Researcher: What is the target?

Modeller: It is mannose-6-phosphate isomerase, or possibly one domain of it.

Researcher: And the site?

Modeller: Its strands present hydrophobic Ile47, Met49 and Ile80 along with charged Glu45, Lys62 and Arg64. Loops add Asp25, Glu26, Asp65 and the stretch from Thr82 to Glu85. All structures and outcomes here are computed, and none is measured.

Researcher: The target sequence is MKNDNFRTALWTGKFLQLTLMSIEDEIGVEMHPNLDQFIRLEQGEGIIMMGDSRDNLNFRRKVRDAYAIIIPAGIWHNLINTGREPIKLYSIYAPPQHPWGTVHETREDAEENH

The starting antibody Fv, numbered sequentially along each chain, is VH: EVQLVESGGGLVQPGGSLRLSCAASGFTFDDYHMNWVRQAPGKGLEWVSYINDSGGSTYYADSVKGRFTISRDNAKNSLYLQMNSLRAEDTAVYYCARDLWDFDPDKFGLGFAYWGQGTLVTVSS VL: DIVMTQSPLSLPVTPGEPASISCRSSQSVLKGNYFNFFDWYLQKPGQSPQLLIYLGSKRFSGVPDRFSGSGSGTDFTLKISRVEAEDVGVYYCMQYLSGYTFGQGTRLEIK

The two are predicted to dock like this:
């Protein structure tokens, strides 16, 4: 599946939501209090950052294609692209996070929904 | 031990062509992005070209776009630079360089951790 | 394009004395407010360049602890606490946030 949008909600069910993402610079600092998130990188490399507050992302690990990341509910996180190519990933939210059919062409579009 | 050995340099006339090779050993070649960096005699360093680990993505300095082609053969642990329409300003020592990737979580980035010895290209009429 | 400007371009030092080299970028090289996409390299006479400092401040494997890097965003400094004869060469800064750009080089010499 090809995706060049920052986020495309490909499928939304009662219990799971599948999204595709293309990350040129970063996802942006965020936290989801009532869901867990799974991420699988398909292309690229970066640093996953996690922590107890938006200002203290002290857990940091290198990730690249074929890596998986689990982000528990309530954990602040960001994914920074440290490579030359966009990071391509898919993510599963349990339960769904974004409205059905969401498309954010850019990170700025996603941030405007705040 | 990481080793990078360039070859294929020499004397060539303006408008000519030359192909450089870089033989890699001591690491899993297809895990790493590779670069060419050049240095004109008595001058500083200039980045020339980048190729990602799979060979699917390439980038070039403006000074060489359309004339140079970077490629790799991961089965042969080899990096190449095809140089066409050569000019006097292409005269330089050409280095191949490997990125900084490592299992150490603190070692990342696109910098040039390992360099070959270089091969001299002289373009003169 | 991000321009990297080094100062000084020539640095004569007495062995055992400290040395300091500055590099300024025309725009910030800080990725996502977290990581400086900035390195320091040394090219000794007759040799290939070697990585000294990556991500602005981290010493590469095998680099003596007399070398230290500091700074963030646009202003970076390489310090050598006590210069040794083997430190002679040309020092280059480089950014890789946007393309790859080296500074002009700083030639460190024993006076």
């Amino acid at each position: 599946m090809k995706n060049d949008n920052f986020r495309t909600a490909l499928w939304t069910g009662k219990f799971l939501q599948l999204t595709l993402m293309s990350i040129e610079d970063e996802i942006g600092v965020e936290m989801h209090p009532n869901l867990d998130q799974f991420i699988r990188l398909e292309q690229g490399e970066g640093i996953i950052m996690m922590g107890d507050s938006r200002d203290n992302l002290n857990f940091r690990r290198k990730v690249r294609d074929a890596y998986a990341i689990i982000i528990p509910a309530g954990i602040w996180h960001n994914l920074i692209n440290t490579g030359r190519e966009p990071i391509k990933l898919y993510s599963i939210y349990a339960p769904p996070q974004h409205p059905w059919g969401t498309v954010h062409e850019t990170r700025e579009d996603a941030e405007e929904n705040h | 031990e990481v080793q990078l050995v360039e070859s294929g340099g020499g004397l060539v006339q303006p408008g000519g062509s030359l192909r450089l090779s870089c033989a890699a050993s001591g690491f899993t070649f297809d895990d790493y992005h590779m670069n060419w960096v050049r240095q004109a005699p008595g001058k500083g360093l200039e980045w020339v070209s980048y190729i990602n680990d799979s060979g699917g993505s390439t980038y070039y300095a403006d000074s060489v776009k359309g004339r140079f082609t970077i490629s790799r053969d991961n089965a042969k642990n080899s990096l190449y630079l095809q140089m066409n329409s050569l000019r006097a300003e292409d005269t330089a020592v050409y280095y191949c360089a490997r990125d900084l990737w490592d299992f150490d979580p603190d070692k990342f980035g696109l910098g040039f951790a390992y360099w070959g010895q270089g091969t001299l290209v002289t373009v003169s009429s | 394009d991000i321009v990297m400007t080094q100062s000084p371009l020539s640095l004569p030092v007495t062995p055992g004395e400290p040395a300091s080299i500055s590099c300024r970028s025309s725009q910030s090289v800080l990725k996502g407010n977290y990581f400086n996409f900035f390195d320091w390299y040394l090219q000794k006479p007759g040799q290939s360049p070697q990585l000294l400092i990556y991500l602005g401040s981290k010493r590469f494997s095998g680099v003596p602890d007399r070398f230290s890097g500091s700074g963030s965003g646009t202003d970076f400094t390489l310090k050598i606490s006590r210069v040794e004869a083997e430190d002679v060469g040309v020092y280059y800064c480089m950014q890789y946030l946007s393309g790859y750009t080296f500074g002009q080089g700083t030639r460190l010499e024993i006076k």

How does it sit on the target?

Modeller: Heavy CDR3 runs along target Lys62, while heavy CDR2 meets Arg64, Arg84 and Glu85. Aromatic residues of light CDR1 cover the hydrophobic patch. This design is the first template, meaning the best so far, against which each variant is compared.

Researcher: What happens with heavy F108Y, light F35W and light L97M together?

Modeller: Predicted binding is much weaker, and the variant has no reliable placement on the target. In the template, heavy Phe108 and light Phe35 both rest against target Ile47, while light Leu97 only grazes Arg84. An added hydroxyl or a larger ring may fit poorly there, but no single substitution can be blamed.

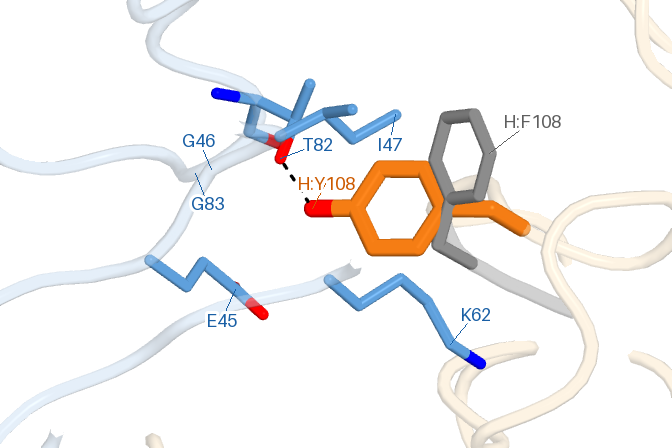
Heavy F108Y near target Ile47, Lys62 and Thr82, with the old side chain gray, the new one orange and target residues blue. Here and below, any dashes link polar atoms that lie close in one sampled model; the discussion ignores those that don't recur across predictions.

Researcher: And heavy H33D alone?

Modeller: It is predicted to weaken binding greatly, leaving the binder's position uncertain. Heavy His33 hydrogen-bonds to target Glu45. Aspartate probably removes that bond and sets one negative charge against another.

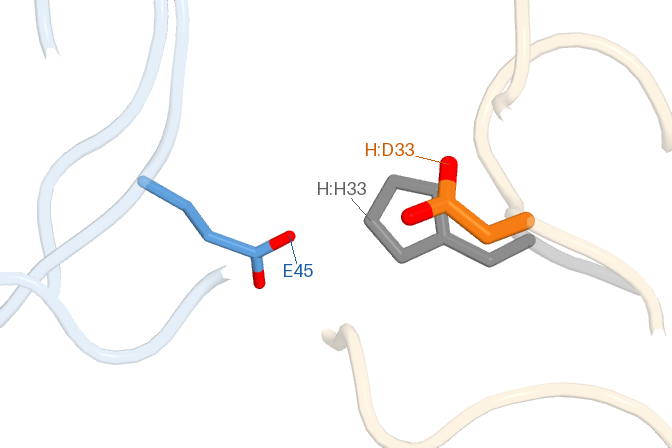
Heavy H33D beside target Glu45, with the variant laid onto the template's pose.

Researcher: What about light F38L?

Modeller: Predicted affinity is essentially unchanged. Neither phenylalanine nor leucine makes lasting contact with the target here. The starting design remains the template.

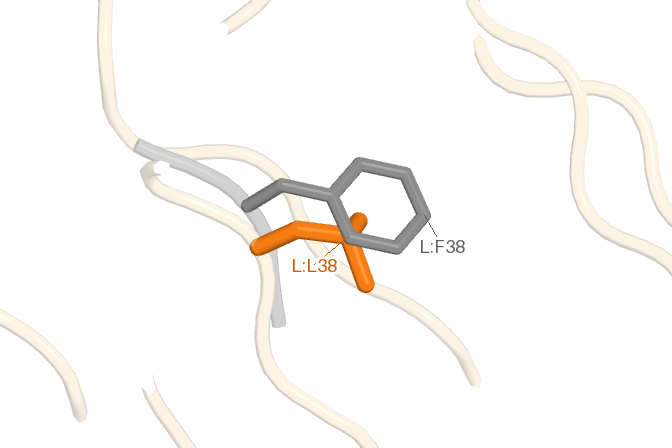
Light F38L, with no target residue close enough to draw.

Researcher: Does heavy D104N make a difference?

Modeller: Predicted binding stays about the same, so the substitution is not kept. Both residues make a backbone hydrogen bond with target Lys62, which suggests that the side chain's charge adds little.

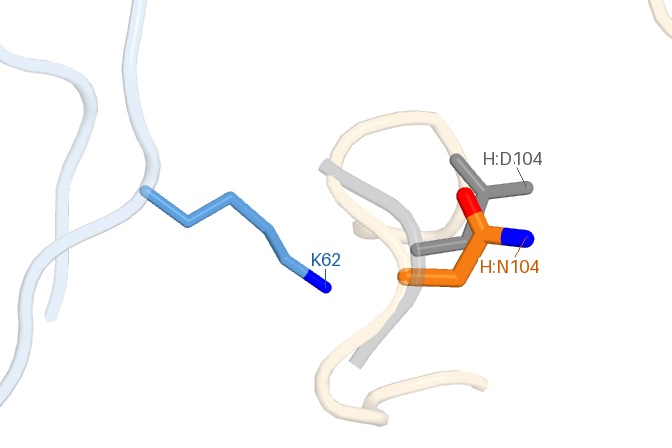
Heavy D104N beside target Lys62.

Researcher: How does light K31R fare?

Modeller: Predicted affinity increases, and this variant becomes the template. Light Lys31 lies against target Ile80. Arginine keeps that contact, reaches Asp25 and hydrogen-bonds to the backbone of Asn81, although heavy Trp101 loses touch with Arg64. Its longer reach and broad guanidinium group may suit this acidic edge better.

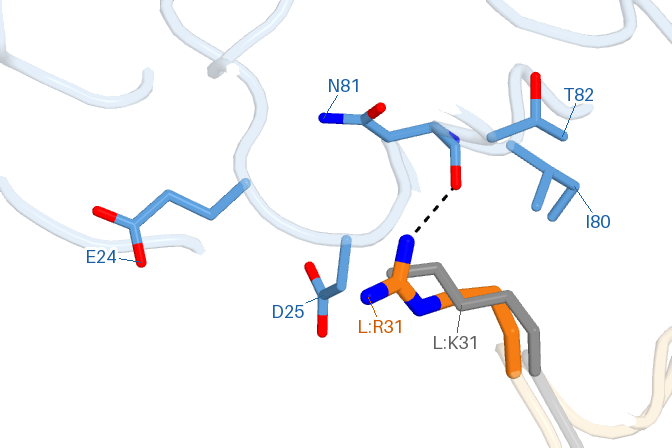
Light K31R with target Asp25, Ile80 and Asn81.

Researcher: Suppose heavy K107N is combined with light R31K and L97I.

Modeller: That combination is predicted to weaken binding. Light Lys31 touches target Asp25 but loses Ile80 and Asn81. Heavy Asn107 keeps the backbone bond with Lys62, and light Ile97 remains marginal to Arg84. Gains elsewhere, including a salt bridge from heavy Asp102 to Lys62, do not compensate. Undoing the arginine is a plausible cause, though the other substitutions may contribute.

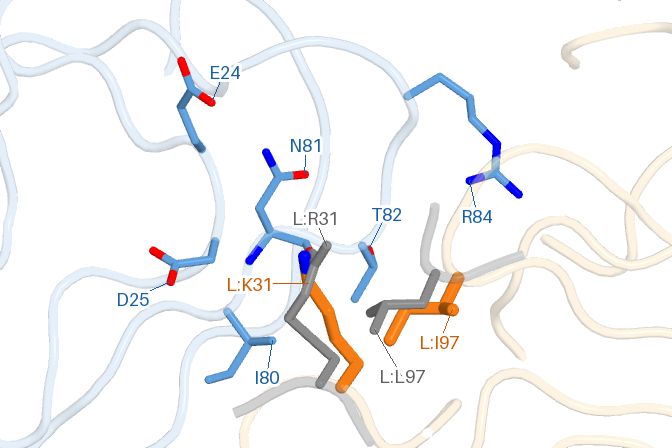
Light R31K and L97I with target Asp25, Ile80, Asn81 and Arg84.

Researcher: What does the charge reversal heavy D53R do?

Modeller: Predicted binding is stronger, and the substitution joins the template. Heavy Asp53 forms a salt bridge with target Arg64 but sits near the like charge of Asp65. Arginine swaps these relationships, bridging to Asp65 while lying against Arg64 despite their shared charge. Heavy Trp101 also regains Arg64, though heavy Asp99 now sits near acidic Glu45. Arginines can stack on one another, which may make the new arrangement the better compromise.

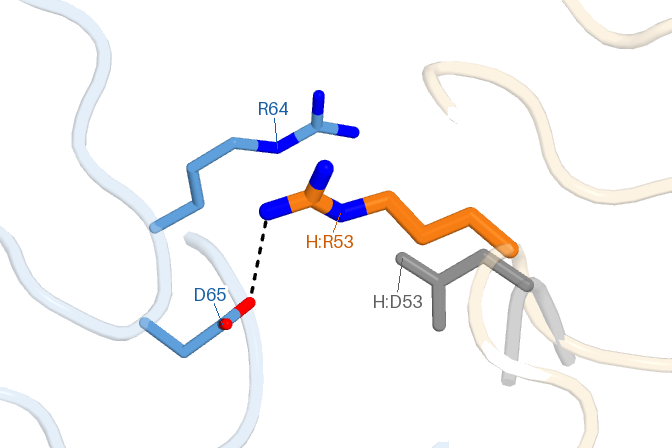
Heavy D53R beside target Arg64 and Asp65.

Researcher: And heavy Y32D and R53Y with light L97Y?

Modeller: Predicted affinity decreases. Heavy Tyr53 still touches target Arg64 and Asp65, but a hydrogen bond replaces the salt bridge. Neither heavy Asp32 nor light Tyr97 holds a steady contact. Bonds from heavy Tyr50 to Glu85 and heavy Asp104 to Lys62 also disappear. The lost charge pairing may matter, but it is not isolated here.

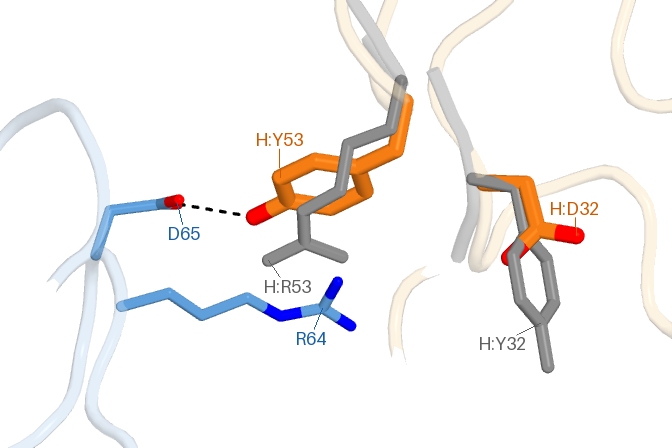
Heavy R53Y and Y32D near target Arg64 and Asp65.

Researcher: What comes of heavy D31N and D102Y with light L97D?

Modeller: Together they are predicted to weaken binding sharply. Heavy Asn31 loses the backbone bond that aspartate makes with target Arg64, while heavy Tyr102 keeps the one with Lys62. Light Asp97 only brushes Arg84, and light Tyr34 shifts from Ile80 to Arg60. Removing two acidic residues near the target's basic pair could be costly, as could that shift.

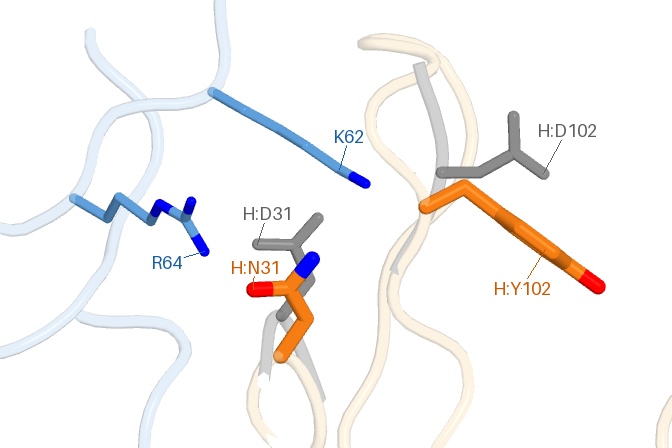
Heavy D102Y and D31N near target Lys62 and Arg64.

Researcher: How about heavy R53S and L110F with light R31K?

Modeller: Predicted binding is far weaker. Heavy Ser53 loses the bridge to target Asp65 and scarcely reaches Arg64. Heavy Phe110 meets Glu45 and Thr82 instead of leucine's partners, Gly83 and Arg84, and heavy Phe108 loses Thr82. Light Lys31 this time keeps Ile80 and Asn81 and forms a salt bridge with Asp25, so those contacts are not unique to arginine. The heavy substitutions look the likelier causes.

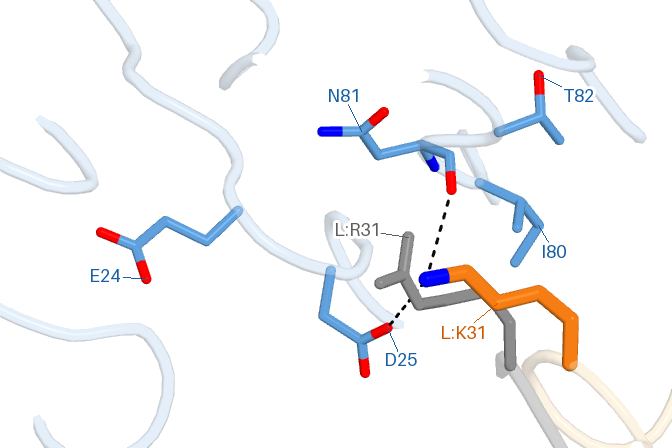
Light R31K with target Asp25, Ile80 and Asn81.

Researcher: What is the effect of heavy W101Y?

Modeller: Predicted affinity hardly moves, and the template keeps tryptophan. Either ring lies against target Lys62 and Arg64, so the smaller aromatic seems sufficient for these long side chains.

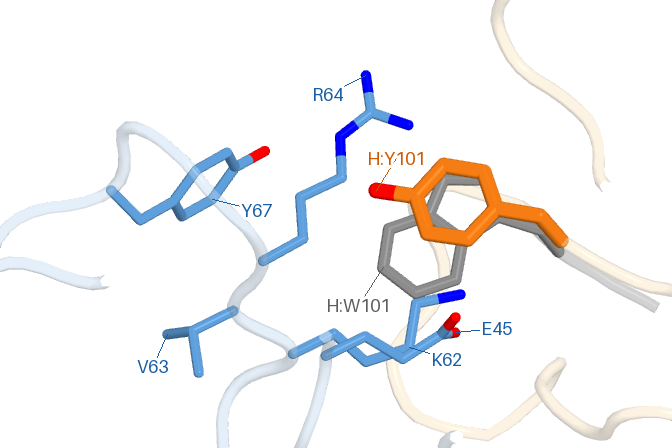
Heavy W101Y with target Glu45, Lys62, Arg64 and Tyr67.

Researcher: And heavy P105T with light Y96N and Y100F?

Modeller: Predicted binding is comparable, and the template stands. Heavy Thr105 gains a backbone bond with target Lys62, which proline only skims, while heavy Asp104 loses its own. Light Asn96 gives up tyrosine's backbone bond with Arg84, but light Phe100 still rests against that residue. Gains and losses may cancel.

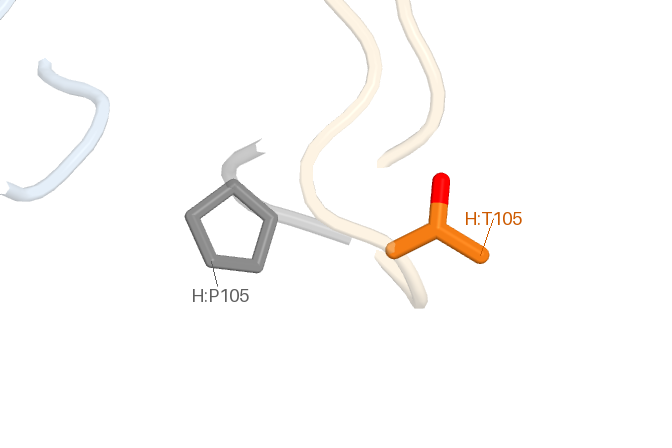
Heavy P105T, with the template laid onto the new pose and no target residue close enough to draw.

Researcher: What about heavy D31W and K107W with light L97E?

Modeller: Predicted affinity decreases steeply. Heavy Trp31 loses the backbone bond with target Arg64, heavy Trp107 retains the one with Lys62, and light Glu97 hardly meets Arg84. Both variants that replace heavy Asp31 fare badly, but both also put an acid at light position 97, so the cause stays ambiguous.

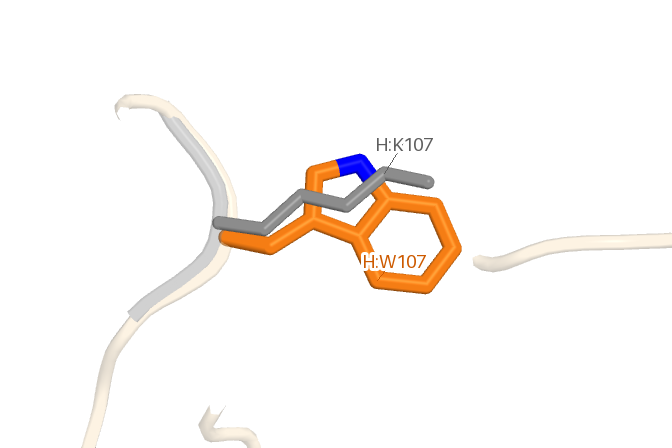
Heavy K107W, with no target residue close enough to draw.

Researcher: How do heavy N52Y, D102S and F108M do?

Modeller: They are predicted to weaken binding. Heavy Tyr52 trades asparagine's hydrogen bond to target Glu85 for bonds to Asp65 and the Gly44 backbone. Heavy Met108 keeps Lys62 and Thr82 but loses Ile47. Backbone bonds with Lys62 vanish at heavy positions 102, 104 and 107. A looser CDR3 may outweigh the tyrosine's new contacts.

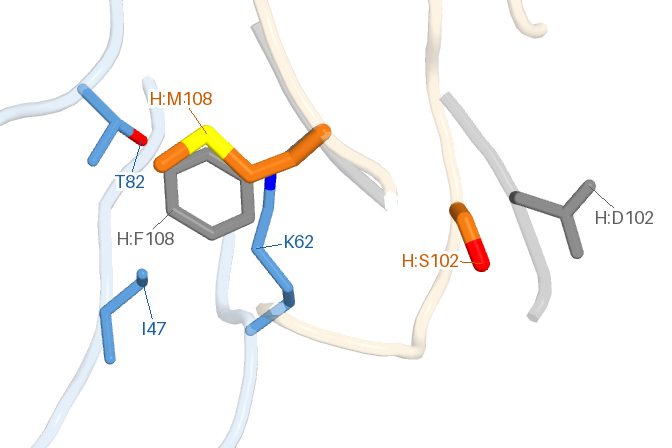
Heavy F108M and D102S with target Ile47, Lys62 and Thr82.

Researcher: And heavy Y32H and P105S with light G32A?

Modeller: This set is predicted to strengthen binding and becomes the template. Light Ala32 nestles against target Glu26 and Ile80, where glycine only grazes Glu26. Heavy Ser105 gains a backbone bond with Lys62 as heavy Asp104 loses one, and heavy position 32 still has no steady contact. Light Phe35 extends to Met49 and Thr82. The added methyl may fill a small gap, but the credit belongs to the set.

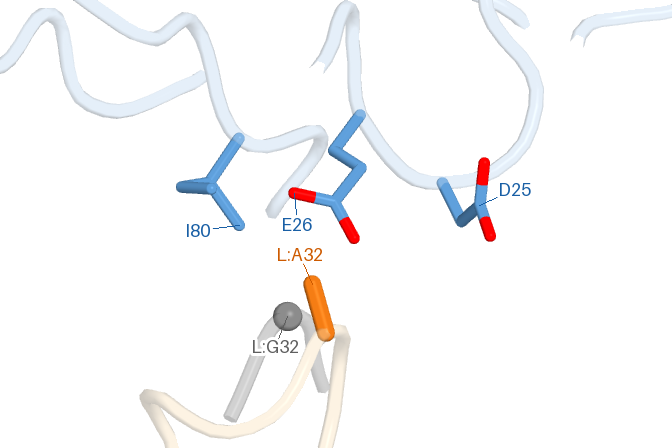
Light G32A with target Asp25, Glu26 and Ile80.

Researcher: Which design is best overall?

Modeller: That one, carrying heavy Y32H, D53R and P105S with light K31R and G32A. Its predicted binding is much stronger than the starting design's, and its interface is modelled with confidence.

Its sequence is VH: EVQLVESGGGLVQPGGSLRLSCAASGFTFDDHHMNWVRQAPGKGLEWVSYINRSGGSTYYADSVKGRFTISRDNAKNSLYLQMNSLRAEDTAVYYCARDLWDFDSDKFGLGFAYWGQGTLVTVSS VL: DIVMTQSPLSLPVTPGEPASISCRSSQSVLRANYFNFFDWYLQKPGQSPQLLIYLGSKRFSGVPDRFSGSGSGTDFTLKISRVEAEDVGVYYCMQYLSGYTFGQGTRLEIK

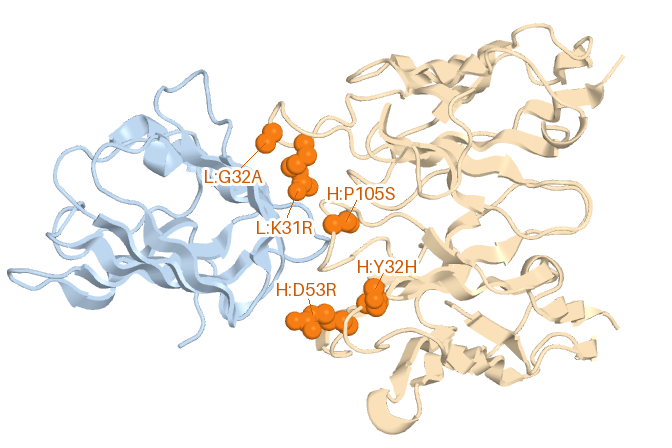
The final complex, with the target pale blue, the binder pale orange and side chains that differ from the start as orange spheres.

Researcher: So what does this target want from a binder?

Modeller: The predictions favor arginine at heavy 53, pairing with target Asp65, and at light 31, near Asp25 and Asn81. They favor histidine at heavy 33 facing Glu45, where aspartate should be avoided. These preferences rest on single substitutions, as does the tolerance for either tryptophan or tyrosine at heavy 101.

Less directly, they favor phenylalanines at heavy 108 and light 35 over target Ile47, alanine at light 32 beside Ile80, and leucine at heavy 110 against Gly83 and Arg84. Heavy CDR3 appears to need its backbone bonds with Lys62, which varied side chains can support. Enlarging those hydrophobic residues at heavy 108, heavy 110 or light 35, replacing heavy Asp31, or making light 97 acidic looks risky, although each appears only in combination with other substitutions.